How can an antibody grip a mostly helical surface where arginines and lysines lie beside exposed hydrophobic side chains? That is the problem posed by this site on a pyridoxamine 5'-phosphate oxidase N-terminal domain-containing protein. All structures and effects on binding here are a prediction model's presumably sensible guesses, not measurements.

Target: MTLSPALSALADESFVSLTTFRRSGVGVSTPVWISRDGTELIVTTPRKSGKVKRLRNDPRVTLVPCDRRGRVKEGAAVVEGSARIVSDEETVERLGKVFARKYRLEYRVFLFIEGIVTRGDRTRVMLRISDR

Starting antibody Fv: VH: EVQLVQSGAEVKKPGSSVKVSCKASGYTFTDAAISWVRQAPGQGLEWMGEINPDRGKTYYAQKFQGRVTITADESTSTAYMELSSLRSEDTAVYYCARIQFDGYDYFDYWGQGTLVTVSS VL: NFMLTQPHSVSESPGKTVTISCTRSSGSFGGKDLQWYQQRPGSAPTTVIYRGNKRPSGVPDRFSGSIDSSSNSASLTISGLKTEDEADYYCQSVDTSLIMLVFGGGTKLTVL

Folding the sequences together gives this model.
């Protein structure tokens, strides 16, 4: 089992613009770090993020390569996918190691800053993204 | 078992360069990062920089930016630290140390250290 | 850019408890990126505490760590002191603005 060619190409990016959808159908796009675990892409996000709320209602996503500020190159291909939320502590910790391998000190700095802002509440979930 | 074996002691003149090697064994070389930490005589530990051998990404302490170059050779499982424009205050023991990618934020194995003496 | 400040030396008798402090000059320990290393004379350092209060495998439970966010300080506590605990101890954290690791100045522990 492998990722589709389109999704597999995204695994090599640092950031993608992830679009999740409101009940109205309106898309909300945010830049996220992207990584790979087996046959799926993974994204880490705070448990209480708007992405998580929207995905509970509608699992559809689109992904486009972007820079850290979410800026997308003209002509970049939009990739469609489906996301599911993973929140069990053991799996979230394991997938966090995948991000630590890819992003090293930047991820360590990010987690440190998040711990300060949340007063030690570093509760995150993972999004697993597969073909639709 | 995991081992980090460093090259031998060196005596250098001011203005020259030194390149210290750190040969890793007992694990898959690209499964962990290698940091370099030095310790001047009677002084504390000072982090210099780090390399992730899997992708060759490097990080450098601001103090050493422009003078230090950290590299790795996967085929020999060896990391290198090169420090240029040496001064007498660069006299120190230089350590390599490993950080696993399994979510730990500490150095789990250290090399034996390499004494570099800079004197005129 | 910040400093980690430790006392230069501490001493205590065998069997007693000692606490070594580490104070961050700016930023906060609330993110719990704080490690403690032990270094015996002539040896490379070893890790005794990571993430503020966690022990690597093989480190005795008489070593413990804590963070006090209100005073922006961390502590290494060693109970049941043994003569083999005589060593230098370093705290270490991350500088978030420069994306680099920073060590404290070190504390010499003497077991009298």
């Amino acid at each position: 089992m492998t990722l589709s060619p389109a999704l597999s190409a995204l695994a090599d990016e640092s950031f993608v613009s992830l679009t999740t959808f409101r009940r109205s159908g309106v898309g909300v796009s945010t830049p996220v770090w992207i990584s790979r675990d087996g046959t799926e892409l993974i994204v880490t996000t705070p448990r209480k993020s708007g992405k998580v709320k929207r995905l509970r209602n509608d699992p559809r996503v689109t992904l486009v390569p972007c820079d850290r500020r979410g800026r997308v190159k003209e002509g970049a291909a939009v990739v469609e996918g489906s996301a599911r939320i993973v929140s069990d502590e053991e799996t979230v910790e394991r997938l966090g190691k995948v991000f630590a391998r890819k992003y090293r000190l930047e991820y360590r700095v990010f987690l440190f800053i998040e711990g300060i802002v949340t007063r030690g509440d570093r509760t995150r979930v993972m999004l697993r993204i597969s073909d639709r | 078992e995991v081992q980090l074996v460093q090259s031998g002691a060196e005596v250098k003149k001011p203005g020259s360069s030194v390149k210290v090697s750190c040969k890793a064994s007992g694990y898959t070389f690209t499964d962990a990062a290698i940091s370099w930490v030095r310790q001047a005589p009677g002084q504390g530990l000072e982090w210099m920089g780090e390399i992730n051998p899997d992708r060759g990404k490097t990080y450098y302490a601001q103090k050493f930016q422009g003078r230090v170059t950290i590299t790795a050779d996967e085929s020999t499982s060896t990391a290198y630290m090169e420090l240029s424009s040496l001064r007498s205050e660069d006299t120190a023991v230089y350590y390599c140390a490993r950080i696993q990618f399994d979510g730990y934020d500490y150095f789990d194995y250290w090399g034996q250290g390499t004494l570099v003496t800079v004197s005129s | 850019n910040f400093m980690l400040t430790q006392p230069h030396s501490v001493s205590e008798s065998p069997g007693k408890t000692v606490t070594i402090s580490c104070t961050r000059s700016s930023g906060s320990f609330g993110g719990k990126d704080l490690q403690w290393y032990q270094q015996r004379p002539g040896s490379a350092p070893t890790t005794v505490i990571y993430r503020g209060n966690k022990r690597p495998s093989g480190v005795p439970d008489r070593f413990s760590g804590s963070i006090d966010s209100s005073s922006n300080s961390a502590s290494l506590t060693i109970s049941g002191l043994k003569t083999e605990d005589e060593a230098d101890y370093y705290c270490q954290s991350v500088d978030t603005s420069l994306i680099m690791l920073v060590f404290g100045g070190g504390t010499k522990l003497t077991v009298l």

Numbering is sequential along each chain.

Problem: Heavy-chain F101 rests against target R101 and R104, heavy-chain G103 has no steady partner, and heavy-chain D105 makes a backbone hydrogen bond to target R108. What do F101Y, G103P and D105M do together?

Solution: The predicted effect is negative, so the start remains the working design. No reliable pose emerges to show which substitution is responsible.

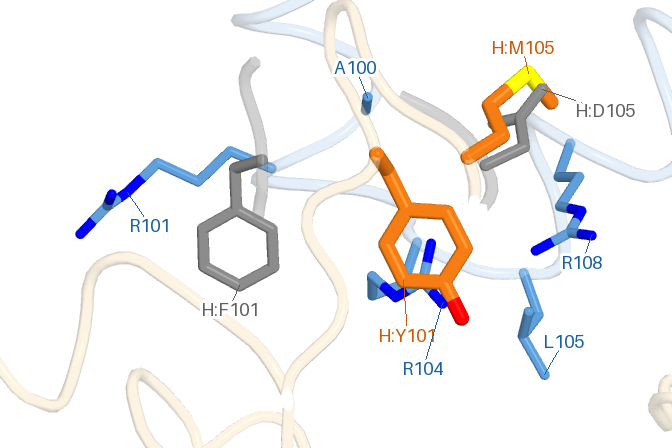
Heavy-chain F101Y and D105M overlaid on the earlier pose, with old side chains gray, new ones orange, and target residues, including R101, R104 and R108, blue. Each close-up shows one of several predicted models, with close polar atoms joined by dashes; the discussion ignores those that don't recur across predictions.

Problem: Heavy-chain Y59 lies along target R104, L105 and E106, hydrogen bonding to E106 and the backbone of Y103 and L105. How does Y59D fare?

Solution: It is computed to be unfavorable and is dropped. The pose is uncertain, but a carboxylate here may repel target E106.

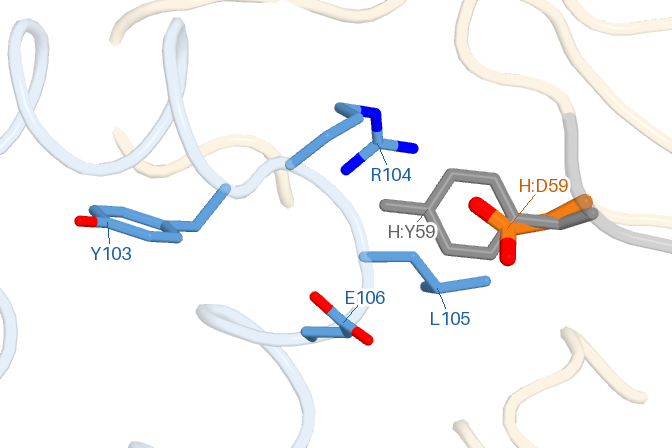
Heavy-chain Y59D beside target R104, L105 and E106.

Problem: What if the same tyrosine takes a positive charge, as heavy-chain Y59K?

Solution: The predicted effect is positive, and the substitution is kept. Lysine contacts only target L105, which heavy-chain E50 and light-chain L101 now also meet. Heavy-chain R55 gains a salt bridge to target D12, while heavy-chain D54 and K57 lose theirs. Lysine's long hydrocarbon stem probably suits the leucine, and its charge the neighboring glutamate.

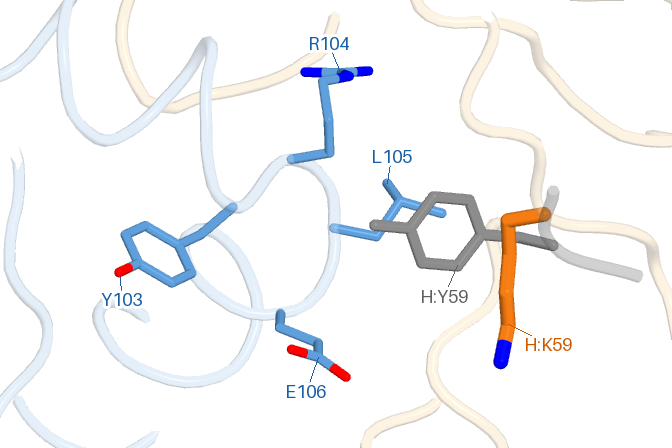
Heavy-chain Y59K beside target R104, L105 and E106.

Problem: Heavy-chain D31 pairs with target R101, light-chain G31 grazes target F112, G115, I116 and R122, and light-chain D95 brushes target V109. What follows from heavy-chain D31Q with light-chain G31Q and D95W?

Solution: This round is computed to be strongly unfavorable and is discarded. The antibody cannot be placed reliably; a lost charge pair or added bulk could be responsible.

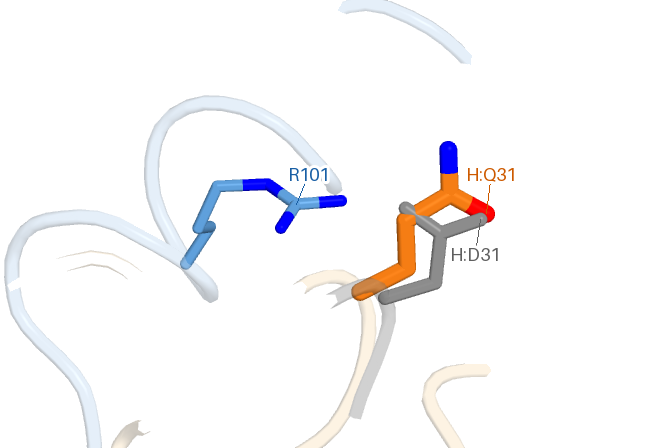
Heavy-chain D31Q overlaid on the earlier pose near target R101.

Problem: Heavy-chain I99 touches target R104, heavy-chain F101 touches target A100, R101 and R104, and heavy-chain D105 now forms salt bridges with target R104 and R108. What about I99V, F101Y and D105S?

Solution: A strongly negative predicted effect rules them out. The pose is unresolved, though all three alter the surroundings of target R104, which may matter.

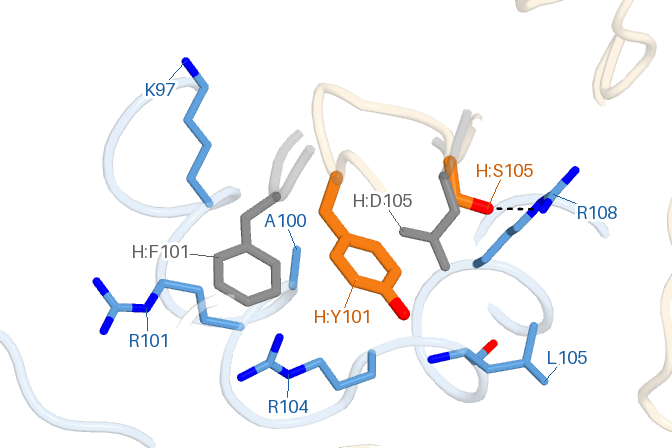
Heavy-chain F101Y and D105S near target R101, R104 and R108.

Problem: Heavy-chain G103, in CDR-H3, still lacks a steady contact. What does G103P do alone?

Solution: It is computed to be favorable and joins the working design. Proline nestles against target Y107 and L111, heavy-chain A33 reaches target R104, and heavy-chain D54 regains target R101. The ring plausibly adds hydrophobic surface while stiffening the loop. The first round's setback therefore probably involves its companions.

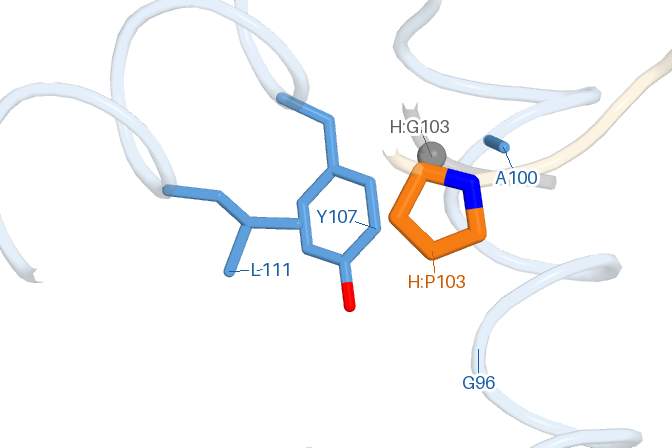
Heavy-chain G103P with target Y107 and L111.

Problem: Heavy-chain N52 hydrogen bonds to the backbone of target R101, while light-chain K32 and M100 skim target F112 and L105, respectively. How do N52D, K32L and M100S fare?

Solution: Their predicted effect is strongly negative, and none is kept. Heavy-chain D52 forms a salt bridge with target R101, but heavy-chain D31 loses its own, and both light-chain positions stay peripheral. Aspartate's side chain cannot donate asparagine's hydrogen bond, so it may sacrifice that bond merely to displace another acid.

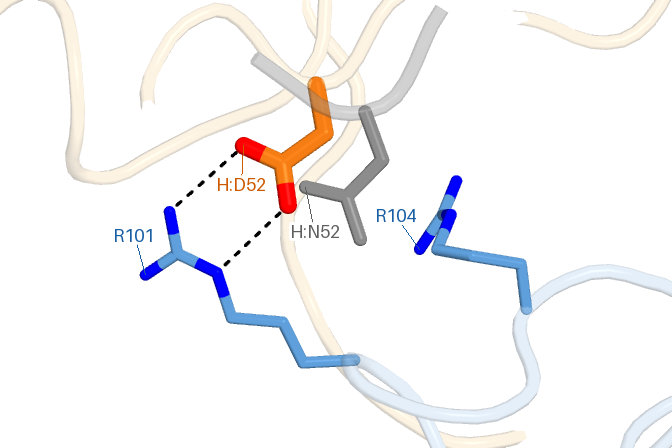
Heavy-chain N52D with target R101 and R104.

Problem: Heavy-chain R55 now sits near the like-charged target K102, heavy-chain D105 retains just its backbone bond to target R108, and light-chain F29 grazes target F112. What comes of R55D, D105G and F29I?

Solution: The set is computed to be favorable and carries forward. Glycine preserves the backbone bond, the other two touch the target only lightly, and light-chain S28 gains contact with target I116. Relief of charge repulsion may help, but no substitution is tested separately.

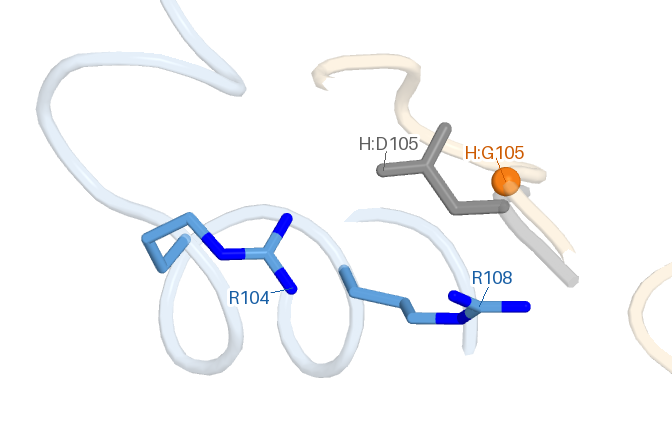
Heavy-chain D105G with target R104 and R108.

Problem: Heavy-chain D102 pairs with target K97. Light-chain I29 brushes target F112, and light-chain D33 lies against that ring while pairing with target R108. What do D102A, I29R and D33S bring?

Solution: The predicted effect is strongly negative, leaving the working design unchanged. There is no dependable pose. Removing two acids and adding an arginine presumably suits this basic surface poorly.

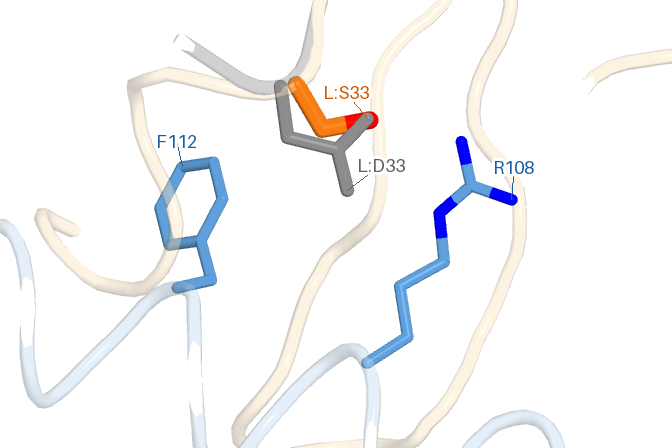
Light-chain D33S overlaid on the earlier pose near target R108 and F112.

Problem: Heavy-chain F101 contacts target R101 and R104, light-chain S28 contacts target I116, and light-chain V94 contacts target R108 and F112. What happens with F101Y, S28I and V94L?

Solution: Computed to be unfavorable, the trio is set aside. Tyrosine adds target A100, but light-chain I28 leaves target I116, light-chain L94 loses target F112, and heavy-chain D102 parts from target K97. The larger side chains may shift the fit. Every round containing heavy-chain F101Y has lost ground, though none isolates it.

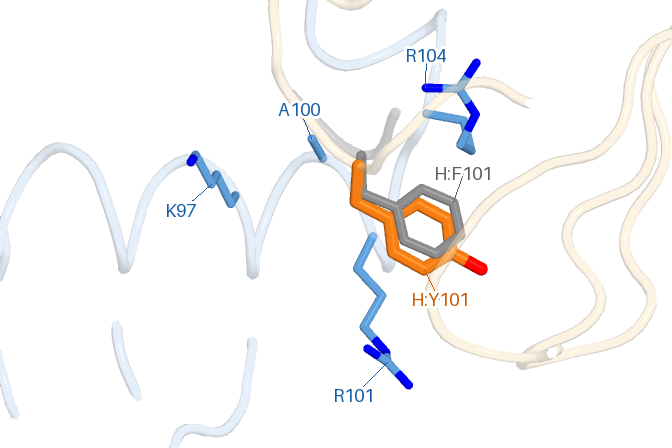
Heavy-chain F101Y with target A100, R101 and R104.

Problem: Heavy-chain G105 meets target R108 through a backbone hydrogen bond. What does G105F do?

Solution: Its predicted effect is strongly negative, so glycine stays. The ring lies against target R108 and L111, but the backbone bond disappears, as do the links from heavy-chain D102 to target K97 and heavy-chain P103 to target Y107. Accommodating the ring probably displaces the loop.

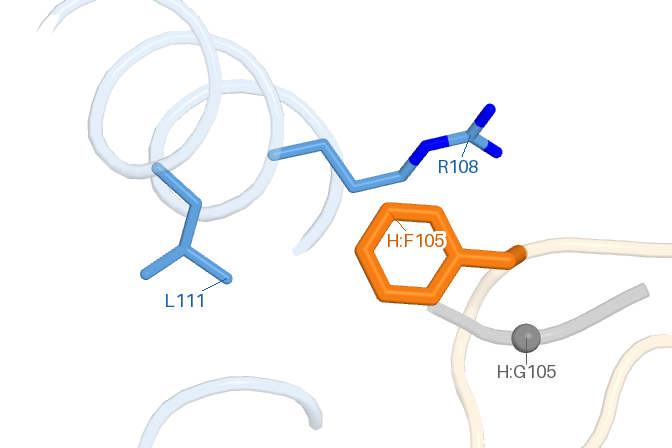
Heavy-chain G105F with target R108 and L111.

Problem: Light-chain L101 leans on target L105. What is the effect of L101G?

Solution: It is computed to be strongly unfavorable, and leucine is retained. No trustworthy pose results. Removing the side chain likely leaves a gap beside target L105 and may loosen CDR-L3.

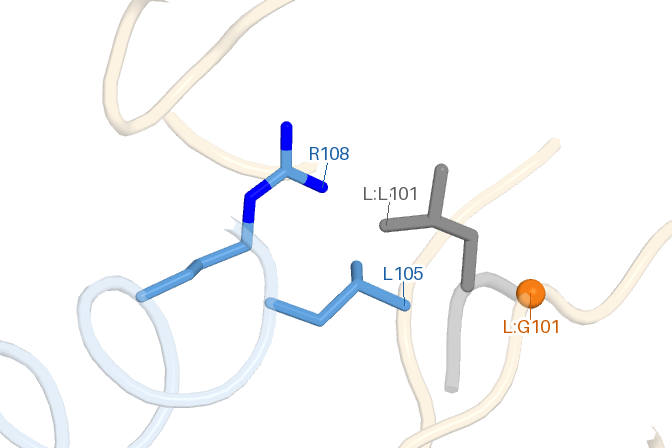
Light-chain L101G with target L105 and R108.

Problem: Heavy-chain E50 pairs with target R104 and touches L105, light-chain D33 engages target R108 and F112, and light-chain I99 covers target L105, E106 and V109. How do E50S, D33Y and I99V fare?

Solution: The predicted effect is strongly negative, and the round is discarded. The placement is uncertain, but losing the acidic partners of two arginines is a plausible cause.

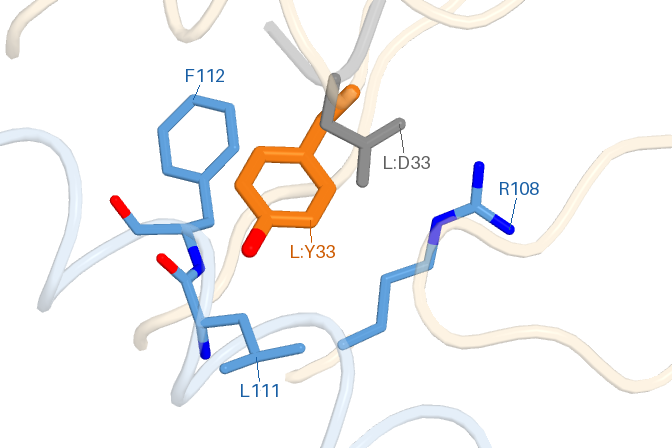
Light-chain D33Y overlaid on the earlier pose near target R108, L111 and F112.

Problem: What if light-chain D33, still against target R108 and F112, changes alone, as D33L?

Solution: This is computed to be strongly unfavorable, so aspartate stays. No clear pose is found. Leucine offers packing but no salt bridge, suggesting that charge matters here, consistent with the rounds containing serine and tyrosine at this position.

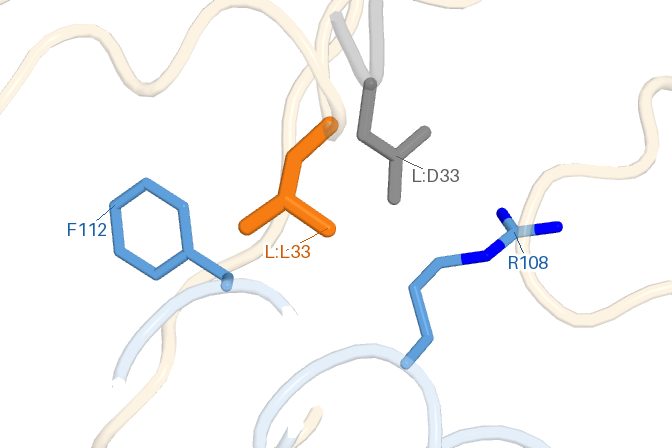
Light-chain D33L with target R108 and F112.

The best design carries heavy-chain R55D, Y59K, G103P and D105G with light-chain F29I. Relative to the start, their predicted effect is strongly positive, and the interface is modelled with confidence.

Final design: VH: EVQLVQSGAEVKKPGSSVKVSCKASGYTFTDAAISWVRQAPGQGLEWMGEINPDDGKTKYAQKFQGRVTITADESTSTAYMELSSLRSEDTAVYYCARIQFDPYGYFDYWGQGTLVTVSS VL: NFMLTQPHSVSESPGKTVTISCTRSSGSIGGKDLQWYQQRPGSAPTTVIYRGNKRPSGVPDRFSGSIDSSSNSASLTISGLKTEDEADYYCQSVDTSLIMLVFGGGTKLTVL

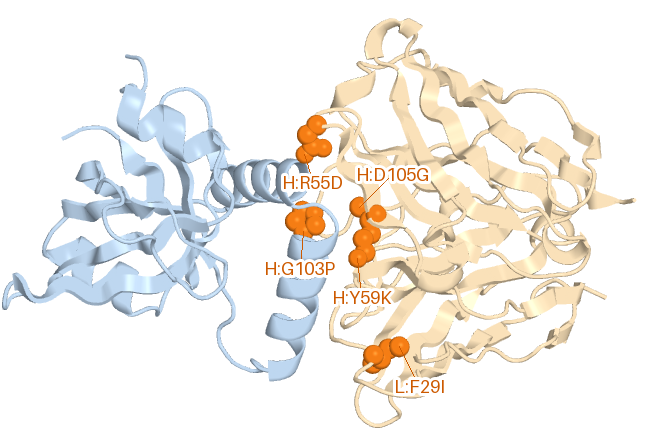
The final complex, with the target pale blue, the binder pale orange and side chains that differ from the start as orange spheres.

The predictions favor acids facing the target's basic residues: heavy-chain D31 and D54 at target R101, heavy-chain E50 at target R104, heavy-chain D102 at target K97 and, most directly tested, light-chain D33 at target R108. They also favor nonpolar cover for target L105 from light-chain L101 and the stem of heavy-chain K59, and heavy-chain P103 against target Y107 and L111. Heavy-chain N52 and F101 and light-chain V94 appear worth keeping, though the evidence comes from combined substitutions. The predictions disfavor an acid at heavy-chain 59, a bulky ring at heavy-chain 105, glycine at light-chain 101, and new contacts that cost established ones.